Student: What surface does this antibody cover on its target, a HEAT repeat domain-containing protein from Heteroscleromorpha?

Target: MCDETISEYIERTYDPSPLRRRRALKELCPCHVRQDIPQIWQRIFQMLGDESGIVRDQALHALGDGSPSHMEAEIVEAAERLYNDPHPDVKKKARRMMNSYRKTGKWNVL

Starting antibody: VH: EVQLVESGGGLVQPGGSLRLSCAASGFTFSDYWMSWVRQAPGKGLEWVANIGLLSLLTYYLDSLKGRFTISRDNAKNSLYLQMNSLRAEDTAVYYCARADGSGRFGFDPWGQGTLVTVSS VL: DIQMTQSPSSLSASVGDRVTITCRASQGIGSYLAWYQQKPGKAPKLLLYAASSLQSGVPSRFSGSGSGTDFTLTISSLQPEDFATYYCQQSDSSLITFGQGTKVEIK

Backbone model:
């Protein structure tokens, strides 16, 4: 995974299978996270709008786990937009993130 | 029954100010994004502003930034639009709308609208 | 800004006709597109959201399709109450844009 180029990772996130798109998000390389690569975070934010709830769920998890603190406004917006998501796991995660953020200012509790 | 009722529209001179209100009932107001959308006479729909659940996040049509302020009072189930430095092109029916996911899941319901006329 | 272009701007049709209205986004918006019906003097009414999800209480003759940039609203058999103006709306971001509208008139 760390040998994977940014372009190769992005290509996996466009797979026609929602299970493979979800897997791409689960397999996000820690070295890409630590490098704060804008294209990766931008793609993950886009995936919060994926047609599949399991992909939206995993994208929200990835944002909650590893997103940089300078993206606070974007993350709070994402959680607020998903607050009533029709997928129950997405809704539950978004509400947990917002409740934690309201109490402590932290969203990485998923 | 979910309801949104706008008020505060009227006739105002250019450069004037007006504050619109929207009273919400029949749902948990604090769980939803809210929006203002306007429609000039004979024209299409134009989004004005969105506000998030806790008033932390506000978004505006770029041309309205600095003149219009969206706000909400969750204890009163009310949405507001403060309009300053009004111009003739701001003449429109202003609708309050519930904007789940900031409109991602559509605007539903809409109020019946309140007319704002900016004229000399 | 994401621009939404509807086509056609207006159309004439008869009761029973199949009507198709298209909406094109200037950039990809996934499936986050809504359709509205508006009659003169009334507020818009939500028909569909997420491109193809039918709002509760909306007749099944209304359907939607598309993803990315190209979207379609279809009325399978036009009824007298369907003569109205139809708008699309994108919500891929918290900055919302509407299409310019499509007026469906009686032939």

Tutor: A largely helical face with adjoining loops. At the start, heavy-chain loops cover the target's E77, E80 and Y83, both chains meet R81, and light Y32 rests on G49. Numbering runs sequentially along each chain. All the structures and binding effects we discuss are computed, and none is measured.

Student: Suppose the first round brings in heavy S102G/R104Y and light S93R. Does the antibody become a poorer binder?

Tutor: No, it is predicted to be a better one, and becomes the incumbent, the design that new swaps build on. Heavy R104 bonds to the target's L48 backbone but sits near R81, another positive charge; tyrosine lies against R81 instead. Heavy G102 gives up serine's hydrogen bond to R81, while light R93 keeps a backbone bond to it. Relieving repulsion may help, but no swap is tested alone.

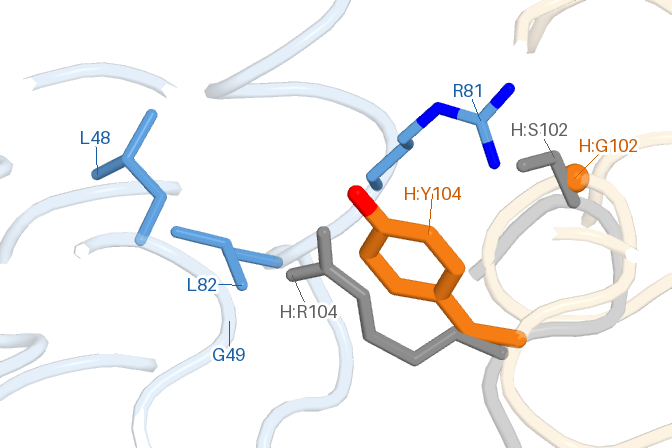
Heavy R104Y/S102G near the target's L48, G49 and R81, with old side chains gray, new ones orange and target residues blue. The close-ups each come from a single predicted structure, whose polar contacts are dashed; the text goes by what most predictions agree on, which may be fewer bonds.

Student: How does binding shift, if at all, with heavy G101P?

Tutor: Downward, in the prediction, so glycine stays. Proline touches the target's R81 and N84 but loses glycine's backbone bond to R81, and heavy D100 lets go of N84. The rigid ring probably constrains the loop awkwardly.

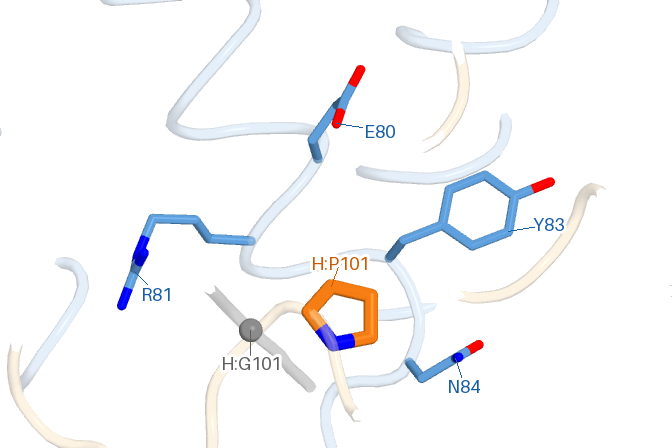
Heavy G101P beside the target's R81 and N84.

Student: Does heavy Y32R/L53E/L57G improve recognition?

Tutor: No, predicted recognition worsens greatly, and the complex has no reliable structure. In the incumbent, heavy Y32 grazes the target's N84, L53 lies against E80 and Y83, and L57 covers E77 and E80. Adding a negative charge beside those glutamates while removing leucine cover could explain it.

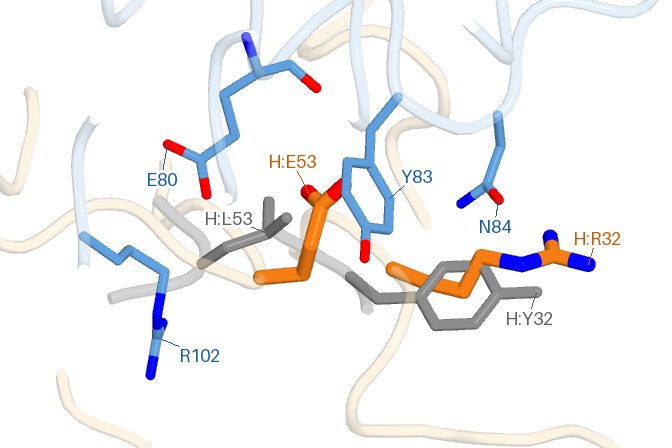
Heavy L53E/Y32R near the target's E80, Y83 and N84.

Student: Is binding worse or better with heavy L54E/D100T?

Tutor: Neither; it is predicted to be about the same, and the incumbent stays. Heavy L54 touches the target's M98 and R102, whereas glutamate forms a salt bridge with R102. Threonine loses heavy D100's bond to N84, and the antibody shifts, loosening its hold on E77. Gains and losses may cancel.

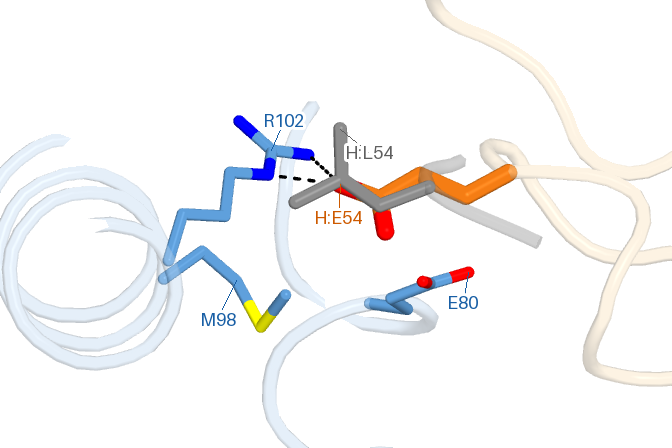
Heavy L54E beside the target's M98 and R102.

Student: Heavy W33R/L53T: good idea or bad idea for binding?

Tutor: Bad, as modelled: binding drops, and both are set aside. Heavy W33 spans the target's E77, E80 and R81. Arginine makes a salt bridge with E80 but brings positive charge close to R81. Heavy T53 adds a hydrogen bond to E80, yet no longer packs against it. The polar gains apparently fail to cover the costs.

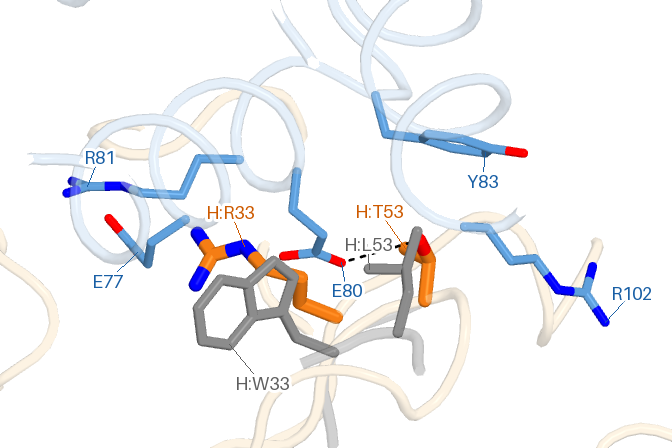
Heavy W33R/L53T around the target's E77, E80, R81 and Y83.

Student: Suppose we have heavy W33T/L54M/G102A. Is that a poorer binder?

Tutor: No, it is expected to be about as good, so the incumbent holds. Threonine loses heavy W33's contacts, methionine keeps the target's R102 but not M98, and alanine skims R81 as glycine does. The contacts don't explain why so much loss is tolerated.

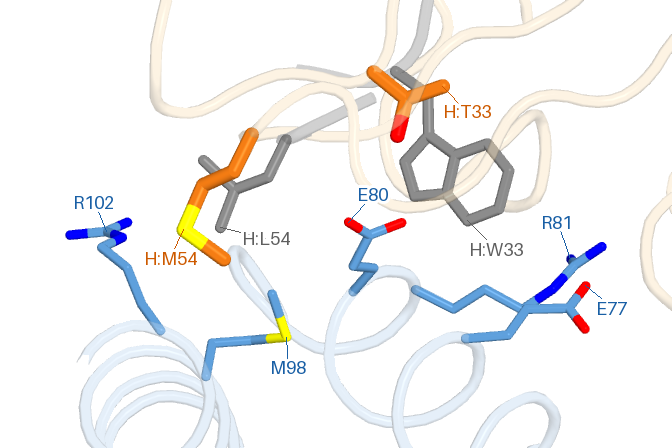
Heavy L54M/W33T near the target's E80, R81, M98 and R102.

Student: Which way does binding move with heavy L56A/Y104D and light R93L?

Tutor: Far downward, by prediction, with no dependable placement of the antibody. The incumbent's heavy L56 brushes the target's V76, while heavy Y104 and light R93 both engage R81. Aspartate might seem a natural partner for R81, but it removes the ring that lies against it. That is only one possible cause among these swaps.

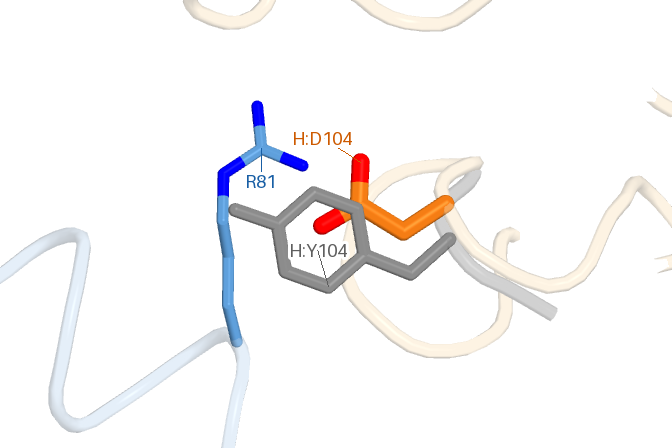
Heavy Y104D by the target's R81, with the variant laid onto the earlier design's pose.

Student: Does light S53R/D92F confer improved recognition?

Tutor: Yes, computed recognition improves, making this the new incumbent. Neither old residue has a steady contact. Light F92 now rests on the target's F45 and Q46, light R53 just reaches E51, and light G28 and Y32 gain hydrogen bonds to Q46 and F45. An aromatic ring suits the neighbouring F45, though the swaps share the credit.

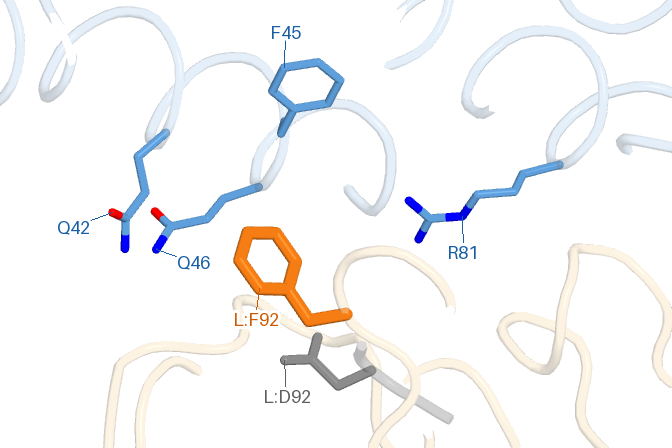
Light D92F near the target's Q42, F45 and Q46.

Student: Worse or better with heavy G101D/F105E and light Y32D?

Tutor: Much worse in the prediction, which finds no trustworthy binding arrangement. In the incumbent, heavy G101 skims the target's R81, heavy F105 touches D85 and P86, and light Y32 bonds to the F45 and G49 backbone. Trading rings for acids probably sacrifices packing, and heavy E105 could repel D85.

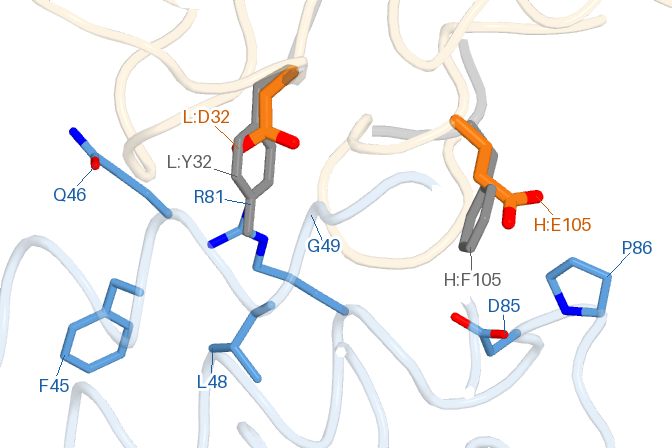
Light Y32D and heavy F105E near the target's F45, G49, D85 and P86, with the variant laid onto the earlier design's pose.

Student: And heavy Y104P with light Y32I/S94R, good idea or bad?

Tutor: Bad; predicted binding falls steeply, and the docking is again uncertain. Both of the incumbent's tyrosines lie on the target's G49 and bond to its backbone, while light S94 bonds to E77. Glycine leaves backbone exposed, which suits a flat ring with a hydroxyl. Proline and isoleucine offer neither feature, although light R94 may also contribute.

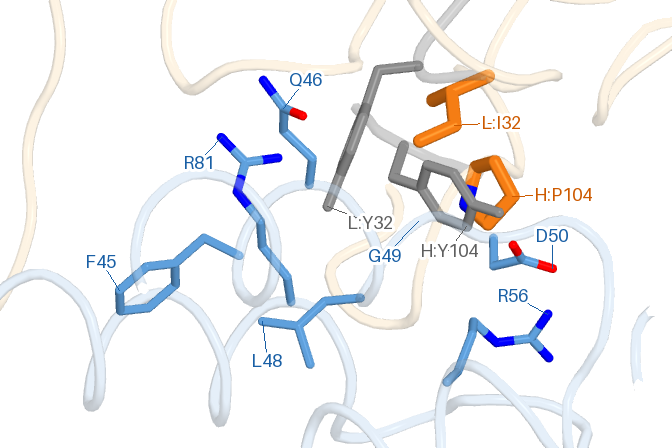
Light Y32I and heavy Y104P around the target's F45, G49 and R81.

Student: Suppose light S94G is present on its own. Does binding get poorer?

Tutor: No, it is predicted to get better, and this becomes the incumbent. Serine touches and hydrogen-bonds to the target's E77; glycine bonds to it through the backbone. Heavy G103 and F105 now engage R81, and heavy L56 reaches the target's Y101, while heavy D100 releases N84. Removing the side chain may let the antibody settle differently.

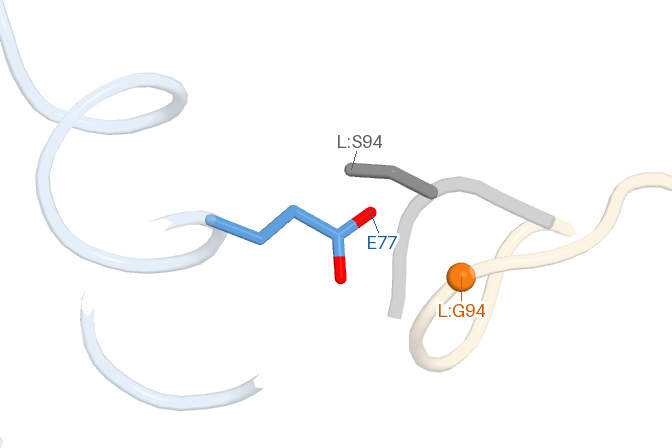
Light S94G beside the target's E77, with the old binder laid onto the new pose.

Student: Can you tell me how binding shifts with heavy G101L?

Tutor: Sharply downward in the model, leaving no credible pose, so glycine stays. It only grazes the target's R81 and N84. Since proline also fares worse here, I infer that the loop needs glycine's smallness or flexibility.

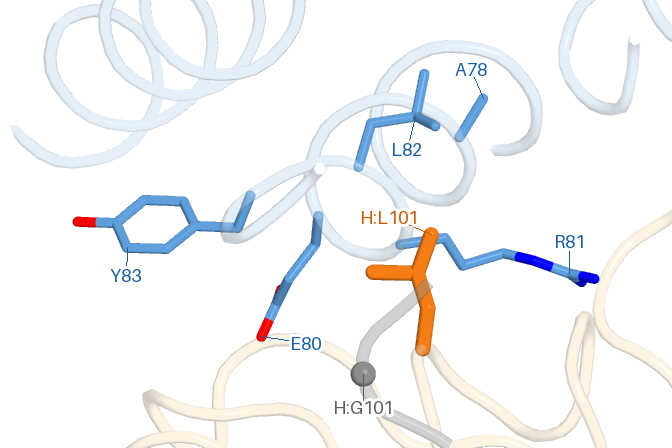
Heavy G101L near the target's E80, R81 and Y83, with the variant laid onto the earlier design's pose.

Student: Does heavy G52N improve recognition?

Tutor: No, predicted recognition is far worse, and the swap is dropped. Glycine hardly meets the target's E80, whereas asparagine presses against it and adds a hydrogen bond. Heavy L56 loses the target's Y101. Crowding is possible, but the contacts don't account for so large a fall.

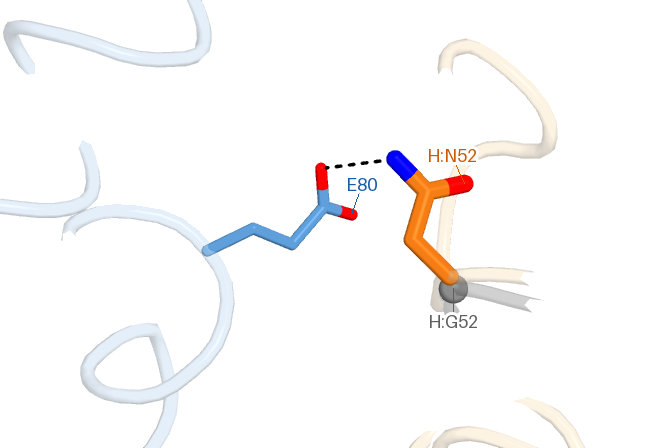
Heavy G52N beside the target's E80.

Student: Is binding worse or better with heavy L53I/G101L and light S31R?

Tutor: Far worse, as computed, with no convincing complex. The incumbent's heavy L53 lies on the target's E80 and Y83, and light S31 has no stable contact. Heavy G101L gives a similar fall alone, so we learn little about the other swaps.

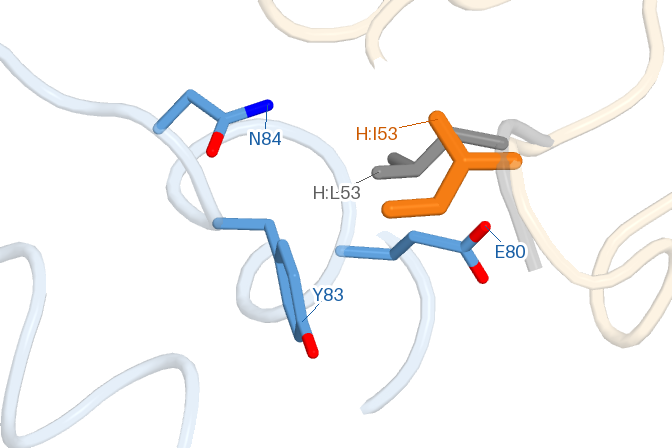
Heavy L53I near the target's E80, Y83 and N84, with the variant laid onto the earlier design's pose.

Student: Light R53L: good idea or bad?

Tutor: Bad, since predicted affinity drops; arginine stays. Light R53 sits near the target's R56, a like charge, and leucine makes no lasting contact. Heavy L56 also loses the target's Y101. Removing repulsion ought to help, so the local contacts leave this unexplained, though attraction to the target's E51 is conceivable.

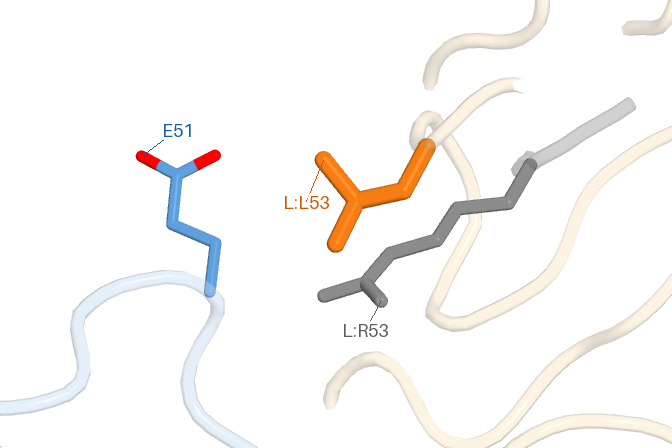
Light R53L near the target's E51.

Student: Suppose we make heavy F105Y. Is the antibody a poorer binder?

Tutor: Yes, it is predicted to be much poorer, so the incumbent stands. Phenylalanine lies against the target's R81. Tyrosine instead touches D85 and P86, hydrogen-bonding to D85, and heavy G103 loses its bond to R81. The hydroxyl may draw the loop away from R81, at a cost that new bonds don't repay.

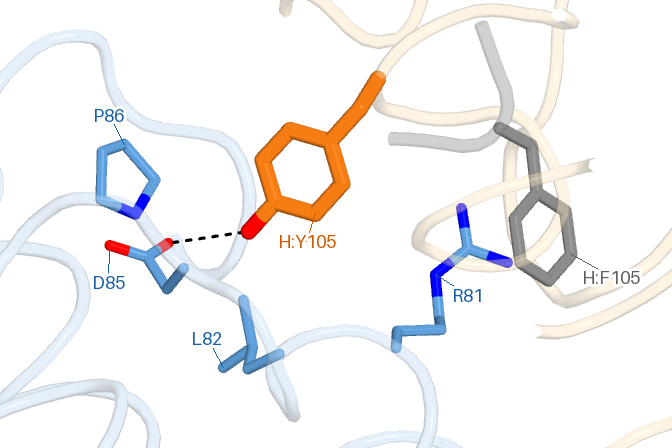
Heavy F105Y near the target's R81, D85 and P86, with the old binder laid onto the new pose.

Student: Which design comes out best overall?

Tutor: The one carrying heavy S102G/R104Y and light S53R/D92F/S93R/S94G. It is predicted to bind far better than the start, with a confidently modelled interface.

Final antibody: VH: EVQLVESGGGLVQPGGSLRLSCAASGFTFSDYWMSWVRQAPGKGLEWVANIGLLSLLTYYLDSLKGRFTISRDNAKNSLYLQMNSLRAEDTAVYYCARADGGGYFGFDPWGQGTLVTVSS VL: DIQMTQSPSSLSASVGDRVTITCRASQGIGSYLAWYQQKPGKAPKLLLYAASRLQSGVPSRFSGSGSGTDFTLTISSLQPEDFATYYCQQSFRGLITFGQGTKVEIK

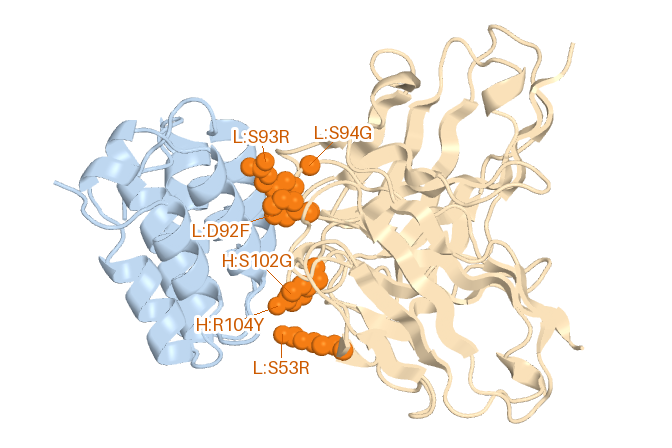
The whole final complex, with the target pale blue, the binder pale orange and side chains that differ from the start as orange spheres.

Student: So what does this target want from a binder?

Tutor: The predictions favor surrounding the target's R81 with backbone hydrogen bonds, from heavy G103 and light S91, and with phenylalanine at heavy 105. The preferred design sets tyrosines at heavy 104 and light 32 against G49, and phenylalanine at light 92 against Q42, F45 and Q46. Heavy W33, L53 and L57 cover the helix around E80, though variants suggest some latitude at heavy 33 and 54.

Single swaps favor glycine at heavy 52, heavy 101 and light 94, and arginine over leucine at light 53. The predictions argue against filling those glycine sites, adding a hydroxyl at heavy 105 or, less certainly, replacing the contacting rings with charged residues. An extra hydrogen bond or salt bridge is not enough to make a swap favorable here.